User: The target is inosine triphosphate pyrophosphatase from Paramecium.

Target sequence: MRKVIYLYTKLAPKKHTIILCTGNKNKLKEFIQIMGDQFHIDSEPVDLPELQGPPLQIAKEKALLAYEKMGKACVTEDTSLCFNALNGMPGPYVKWFLDAAGPEGLSKMLDGFEDKTGYAQCILSYMGPELKEPLQFVGQTQGVIVRPRGPRNFGWDPIFQPDGYTDTYAEMDKDVKNKISHRLKAIQKFIDHFLVN

Starting nanobody, numbered sequentially: EVQLVESGGGVVQPGGSLRLSCVASRIIVSLKYMAWYRQTPGNQRDWLATINALGETNYADSVKGRFTVSRDNAKNTVYLQMNSLRPEDTALYYCRDSWDGYWGQGTLVTVSS

Structure prediction before any mutation:
């Protein structure tokens, strides 16, 4: 662990540049909002296949493919919306469900179930030349799935109401969301790992 | 990279109609959750309408009954039909791929007497 932190720091510029491999503008915007001035963030859209499997395995394989294509240290991000009544589905496939049926259709997937609980999940995966396997940082926010409320600015945000709040992600002030979100929690673990030493 | 190009904006009198077009490249709009927004100077972009891959539509209260979103899959194009236009509909209009967050450059609609 300490050796990995030291090697990562040696590979980064003095100001700790992060290369985020994403073509998703919503993810990039939130990542930058959460990171603030702690890192310099570059992004590179990289064409990656849509993989099947458990979320951590999908994220690992995606990070390896991104590193292969980039030829340098980089980070990938994988987002899931997970319904407890469906044993974590739609999970990493939520993009396909959202595109097909919108947040309205996603929320209706639970109509036959009493359990409306779920969680949002972010997996950050770092791969660099010093590693045999990606380092992964997982953040989760627990909540309930509701009928859509709020602006349709970002994916499934209108249907996710985090525990302890009456607002959906879409109804929240962005600063409030970014203090409790699954993405913040994953990013904080990433920061703790790479900046503590 | 995904590219969205809006067109069909212009100057129209109150009560008039316009049809906006959004031609997409590197995505298939019939497989996506697509949206329309508008922005006035000094304000955030306001959501107006959505269409999902099933063809189901939803509208903001401010435009419901006056605006209709549709698409032409053969042309890979999303439309916004705007009827009964009012001066407060004057704005820069954008289409968007909601999941990946791509924006077009916008098309200007001016409603003035």
């Amino acid at each position: 662990m300490r050796k990995v932190i030291y090697l990562y720091t040696k590979l980064a510029p003095k100001k700790h540049t992060i290369i985020l491999c994403t073509g998703n503008k919503n993810k990039l915007k939130e990542f930058i909002q959460i990171m603030g001035d702690q890192f310099h963030i570059d992004s590179e859209p990289v064409d990656l296949p849509e993989l099947q499997g458990p979320p951590l395995q999908i994220a690992k394989e995606k990070a390896l493919l991104a590193y292969e294509k980039m030829g340098k240290a980089c980070v990938t991000e994988d987002t899931s919306l997970c319904f407890n009544a469906l044993n974590g589905m739609p999970g990493p496939y939520v993009k396909w469900f959202l595109d097909a049926a919108g947040p309205e259709g996603l929320s209706k997937m639970l109509d036959g179930f009493e359990d409306k609980t779920g969680y949002a999940q972010c997996i950050l995966s770092y791969m660099g030349p010093e590693l045999k396997e990606p380092l992964q940082f997982v953040g989760q926010t627990q909540g309930v799935i509701v009928r859509p409320r709020g602006p349709r600015n970002f994916g499934w945000d209108p249907i996710f109401q985090p525990d302890g709040y009456t607002d959906t992600y879409a109804e929240m002030d962005k600063d409030v969301k970014n203090k409790i979100s699954h993405r913040l929690k994953a990013i904080q673990k990433f920061i703790d790992h790479f900046l503590v030493n | 990279e995904v590219q969205l190009v809006e067109s069909g904006g212009g100057v129209v009198q109150p009560g008039g109609s316009l049809r906006l077009s959004c031609v997409a490249s590197r995505i298939i709009v019939s497989l996506k959750y697509m949206a329309w927004y508008r922005q006035t100077p000094g304000n955030q972009r306001d959501w107006l309408a959505t269409i999902n891959a099933l063809g189901e539509t939803n509208y903001a209260d401010s435009v419901k009954g006056r605006f209709t979103v549709s698409r032409d899959n053969a042309k890979n194009t999303v439309y916004l039909q705007m009827n009964s236009l009012r001066p407060e509909d004057t704005a820069l209009y954008y289409c968007r791929d909601s999941w990946d967050g791509y924006w077009g450059q916008g098309t200007l609609v001016t409603v003035s007497s």

All structures and all gains or losses in binding here are computed, not measured.

The first mutant carries D100N and Y102K in CDR3. D100 hydrogen-bonds to target N24 and K25, while Y102 bonds to target G23 and rests against K25. What happens to binding?

Expert: Decline, predicted to be steep. No reliable pose emerges. Removing an acid and adding a lysine near target K25 may cause repulsion. The starting design remains the reference.

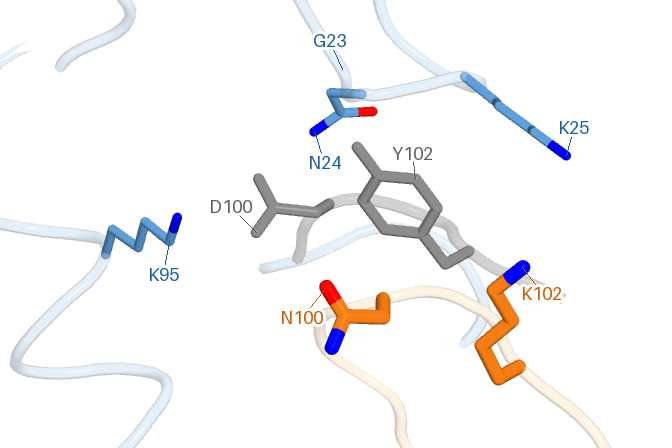
D100N and Y102K near target G23, N24 and K25, with old side chains gray, new ones orange and target residues blue. In every panel, a dashed line is a polar contact in that particular model; only those that persist from model to model count as bonds in the text.

User: K32 in CDR1 forms a salt bridge with target D99, and L54 in CDR2 contacts target A100 and A101. Does K32G with L54A bind better?

Expert: No, far worse in the prediction, with no dependable pose. Both mutations trim side chains, plausibly sacrificing the charge pair and nonpolar contact.

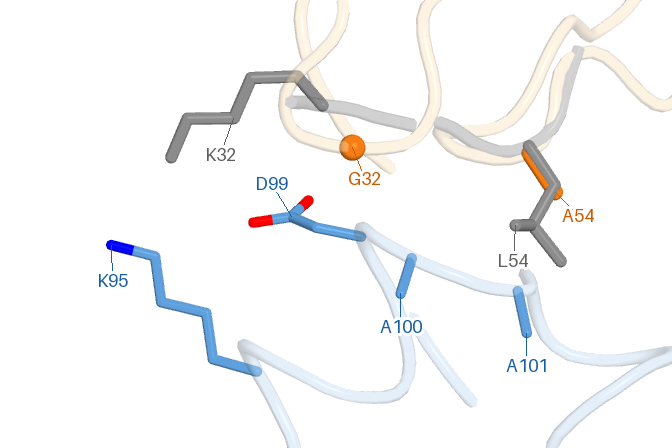
K32G and L54A, overlaid on the reference pose, near target D99, A100 and A101.

User: Y33 in CDR1 lies against target L98, D99, G102 and P103. Does Y33F, with L54N beside target A101, weaken binding?

Expert: Yes, it is predicted to be much weaker, and its placement is uncertain. Phenylalanine keeps the ring, so the polar replacement for leucine may be responsible, though a role for the missing hydroxyl cannot be excluded.

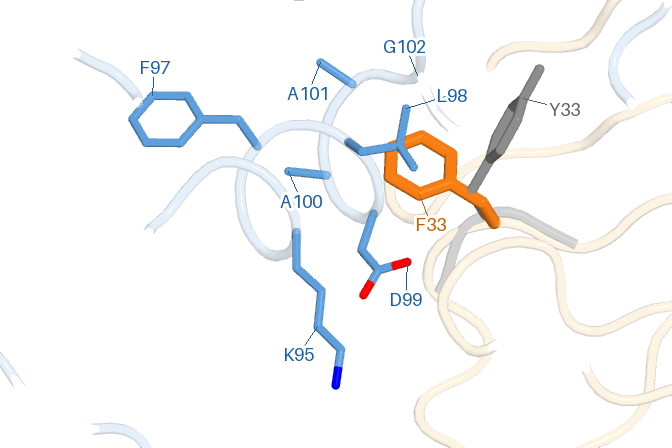
Y33F, overlaid on the reference pose, near target L98, D99 and G102.

User: Y33Q replaces that same ring, and S98G alters a CDR3 residue whose backbone bonds to target N26. Is binding more or less avid?

Expert: Far less avid, the prediction suggests, with no trustworthy pose. Glutamine lacks the broad aromatic face, and glycine may loosen the loop.

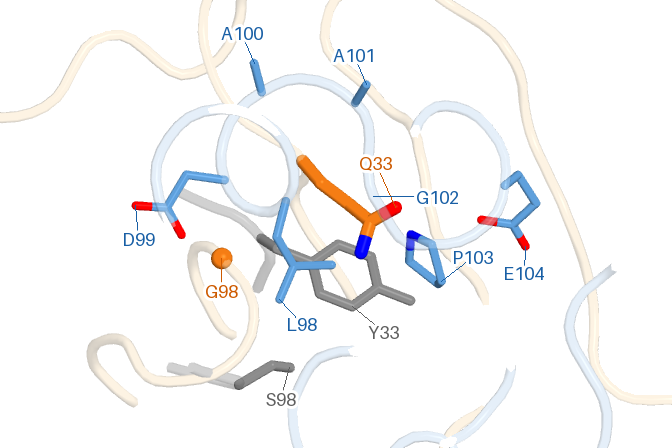
Y33Q and S98G, with target L98, D99, G102 and P103.

User: Y33N and L54M change two residues lining the target's L98–P103 stretch. What is the verdict?

Expert: Decline, a large predicted one, without a settled pose. Methionine stays hydrophobic, but asparagine is probably too small and polar to cover what tyrosine does.

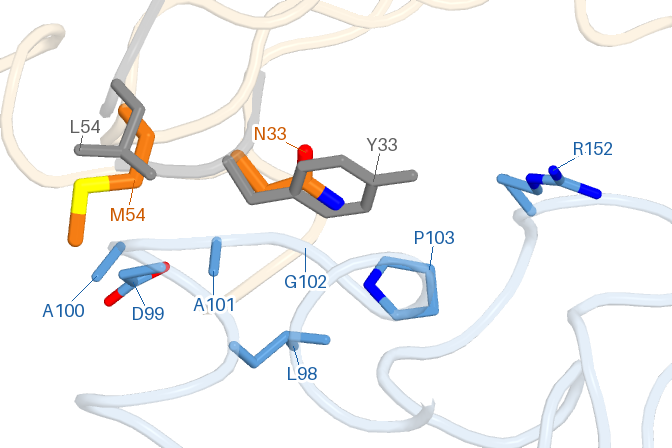
Y33N and L54M, overlaid on the reference pose, near target L98, A101 and P103.

User: Y33R swaps the ring beside target L98 and P103, and G101K changes a CDR3 glycine that just grazes target K25 and N26. Does this bind better?

Expert: No, predicted binding is much worse, and no clear pose forms. The added positive charges may suit neither the nonpolar patch nor target K25.

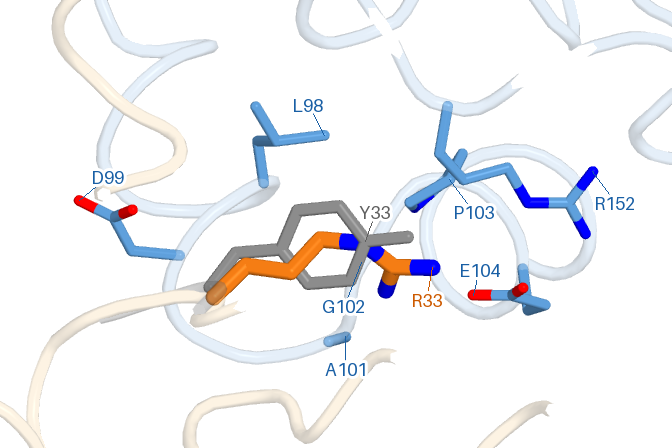
Y33R, overlaid on the reference pose, near target L98, D99 and P103.

User: A53 in CDR2 makes backbone hydrogen bonds with target D99 and A100, and binder D100 bonds to target N24 and K25. Do A53S and D100Y make a weaker binder?

Expert: Yes, far weaker as modelled, with no reliable placement. Serine adds polarity at a close contact, while tyrosine replaces a small acid with bulk. Either could be disruptive.

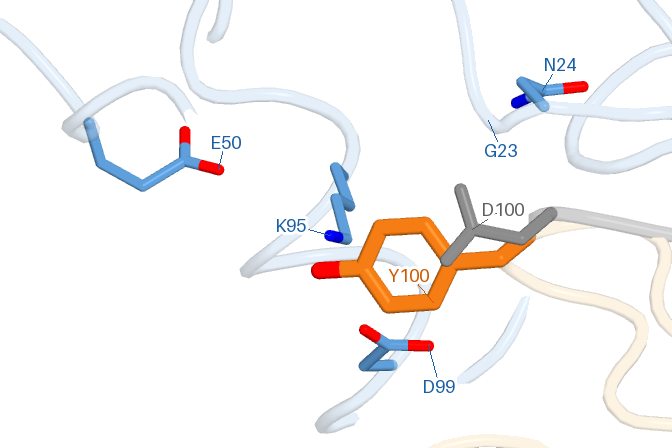
D100Y, overlaid on the reference pose, near target G23, N24 and K95.

User: In CDR2, N52 touches target A100 and A101, bonding to the latter's backbone, while E56 only brushes A101. With N52T and E56N, is binding more or less avid?

Expert: Much more avid, by prediction, so this becomes the reference. T52 bonds to the backbone of target A100 and still touches A101. N56 makes no lasting contact, and binder A53 loses its bond to A100. The contacts do not explain so large a gain, though threonine may fit better, or shedding an acid may help near target D99 and E104.

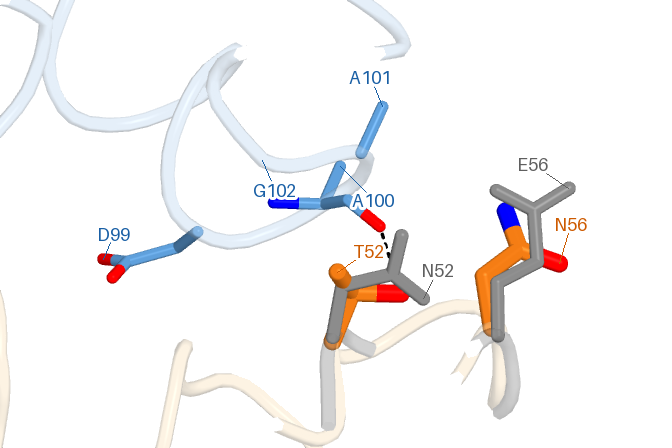
N52T and E56N beside target D99, A100, A101 and G102.

User: T52A changes that threonine against target A100 and A101, and Y102N replaces the tyrosine on target G23 and K25. What is the effect?

Expert: Improvement, according to the prediction, and both mutations enter the reference. A52 still touches target A101, and N102 hydrogen-bonds to target K25. Binder A53 regains its bond to A100, N56 bonds to the A101 backbone, and T50 meets target R152. A smaller residue 52 may let CDR2 settle closer, but the mutations' contributions cannot be separated.

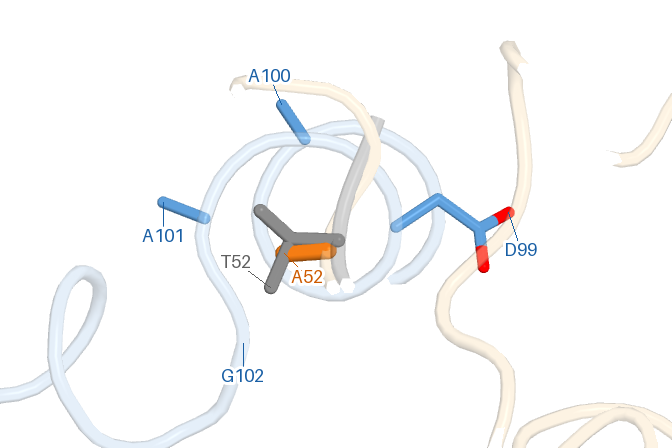
T52A beside target D99, A100, A101 and G102.

User: A52 sits against target A101, and binder G101 skims target K25 and N26. Does A52L with G101A bind better?

Expert: No, the prediction is far worse and gives no firm pose. Leucine may crowd the target backbone, or CDR3 may need glycine's flexibility.

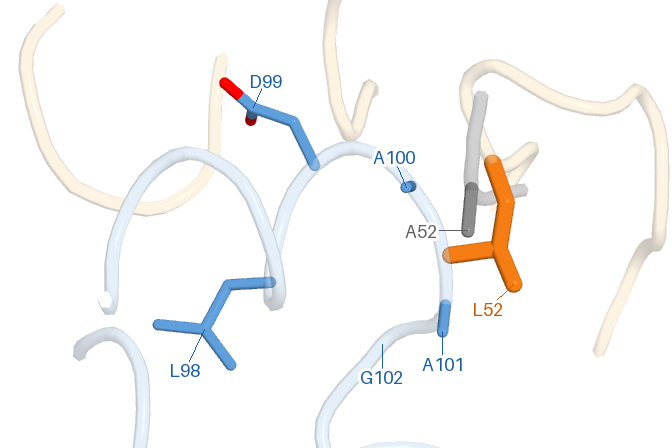
A52L near target D99, A100, A101 and G102.

User: Y33 still covers target L98 and P103, and L54 now rests on both target A100 and A101. Do Y33L and L54K weaken binding?

Expert: Yes, greatly in the model, leaving the pose unresolved. Leucine may not reproduce the flat ring's fit, and lysine brings charge to two nonpolar alanines.

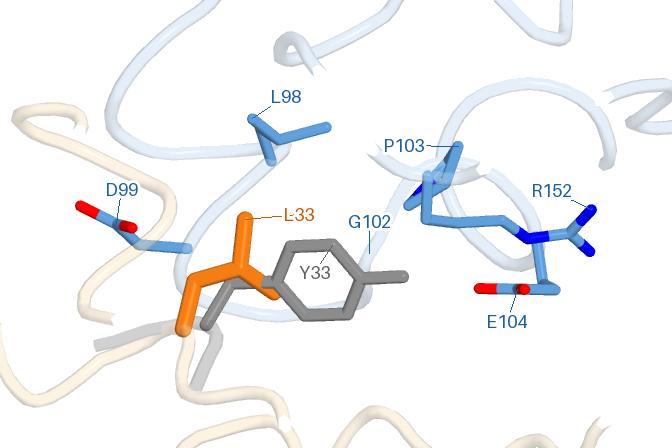
Y33L, overlaid on the reference pose, near target L98, G102 and P103.

User: T50 in CDR2 touches target R152, and R96 in CDR3 hydrogen-bonds to target N26 and the N153 backbone. With T50I and R96K, is binding more or less avid?

Expert: Much less avid, as computed. I50 still touches R152, and binder W47 gains contact with target P151, but K96 holds only N153. Arginine's branched tip probably bridges two target segments that lysine cannot, although isoleucine may share the blame.

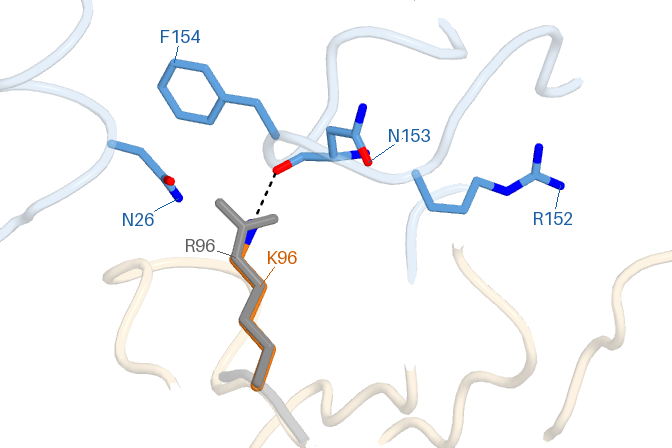
R96K with target N26, R152, N153 and F154.

User: A53I alters the alanine against target A100, and D100N alters the aspartate whose backbone bonds to target K25. What is the effect?

Expert: Decline, predicted to be severe, with no convincing pose. Isoleucine may obstruct CDR2's backbone bonds, and neutralizing the aspartate may remove attraction to nearby target lysines.

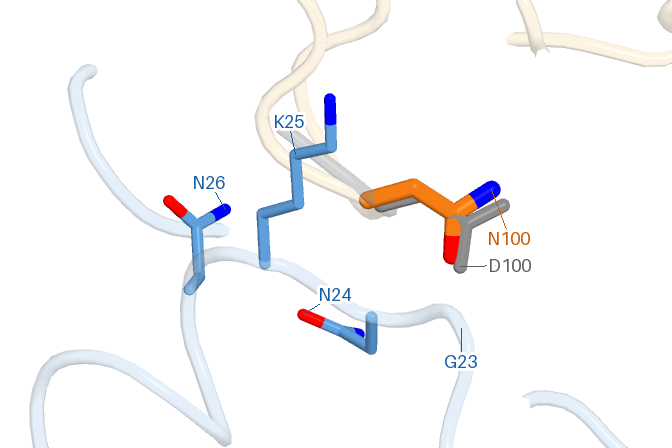
D100N near target G23, N24, K25 and N26.

User: K32 pairs with target D99, and L54 lies on target A100 and A101. Does K32P with L54I bind better?

Expert: No, modelled binding is far worse, and the pose is uncertain. Proline cannot form the salt bridge and may distort CDR1, which could overshadow the conservative isoleucine swap.

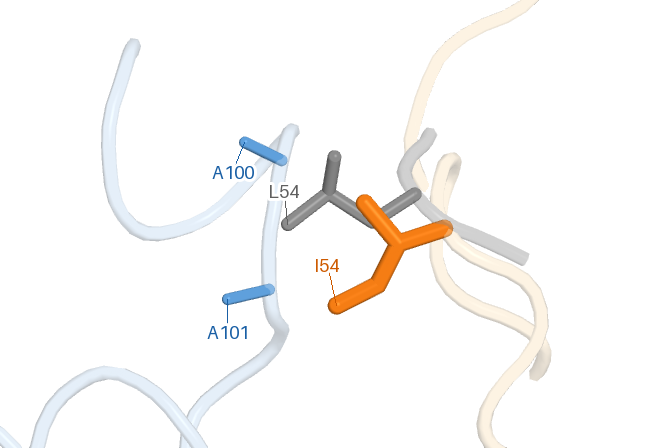
L54I beside target A100 and A101.

User: Y33Q replaces the ring on target L98, D99, G102 and P103, and T50Y replaces the threonine touching target R152. Is this a weaker binder?

Expert: Yes, it is predicted to be weaker, so the reference stands. Q33 contacts only target D99, while Y50 takes over G102 and P103 and hydrogen-bonds to E104. Binder N56 gains packing on target A101, but L54 loses it, and N58 loses its bond to E104. The new ring may partly substitute for the old, since Y33Q with S98G gives no reliable pose.

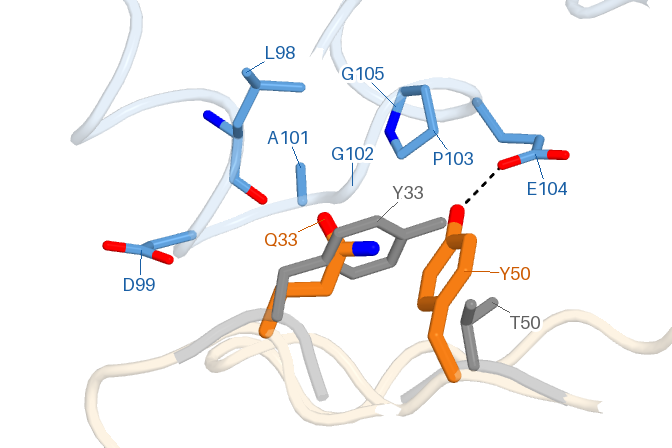
Y33Q and T50Y with target L98, D99, G102, P103 and E104.

User: Which design is best overall, and what does this target want?

Expert: The best carries N52A, E56N and Y102N, and is predicted to bind far better than the start.

Final sequence: EVQLVESGGGVVQPGGSLRLSCVASRIIVSLKYMAWYRQTPGNQRDWLATIAALGNTNYADSVKGRFTVSRDNAKNTVYLQMNSLRPEDTALYYCRDSWDGNWGQGTLVTVSS

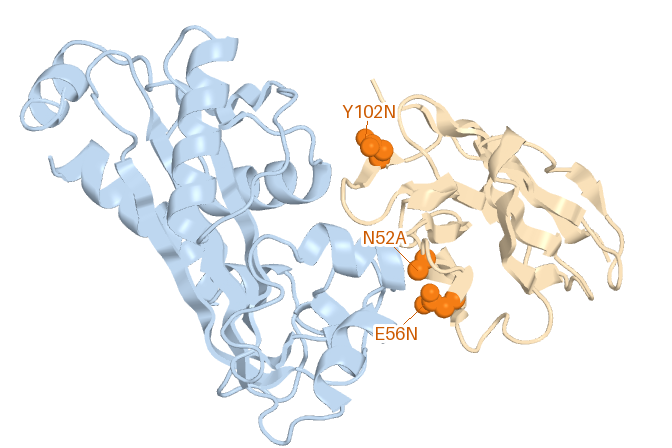
The final complex, with the target pale blue, the binder pale orange and the changed side chains as orange spheres.

Every mutant changes two residues, so preferences at single positions are inferences. Along the target's L98–E104 stretch, the predictions favor binder K32 for its salt bridge, aromatic Y33 for packing, small residues at 52 and 53, hydrophobic L54 and neutral, polar N56.

At target G23–N26, they favor R96 bridging to N153, acidic D100, flexible G101 and polar N102. Binder W99 on target V94, K95 and L98, Y37 and W47 at R152, and N58 at E104 also carry the interface, although no mutant tests them.

The predictions argue against bulk at binder positions 52 and 53, added positive charge near target K25, and giving up the ring at 33, the salt bridge at 32 or the arginine at 96.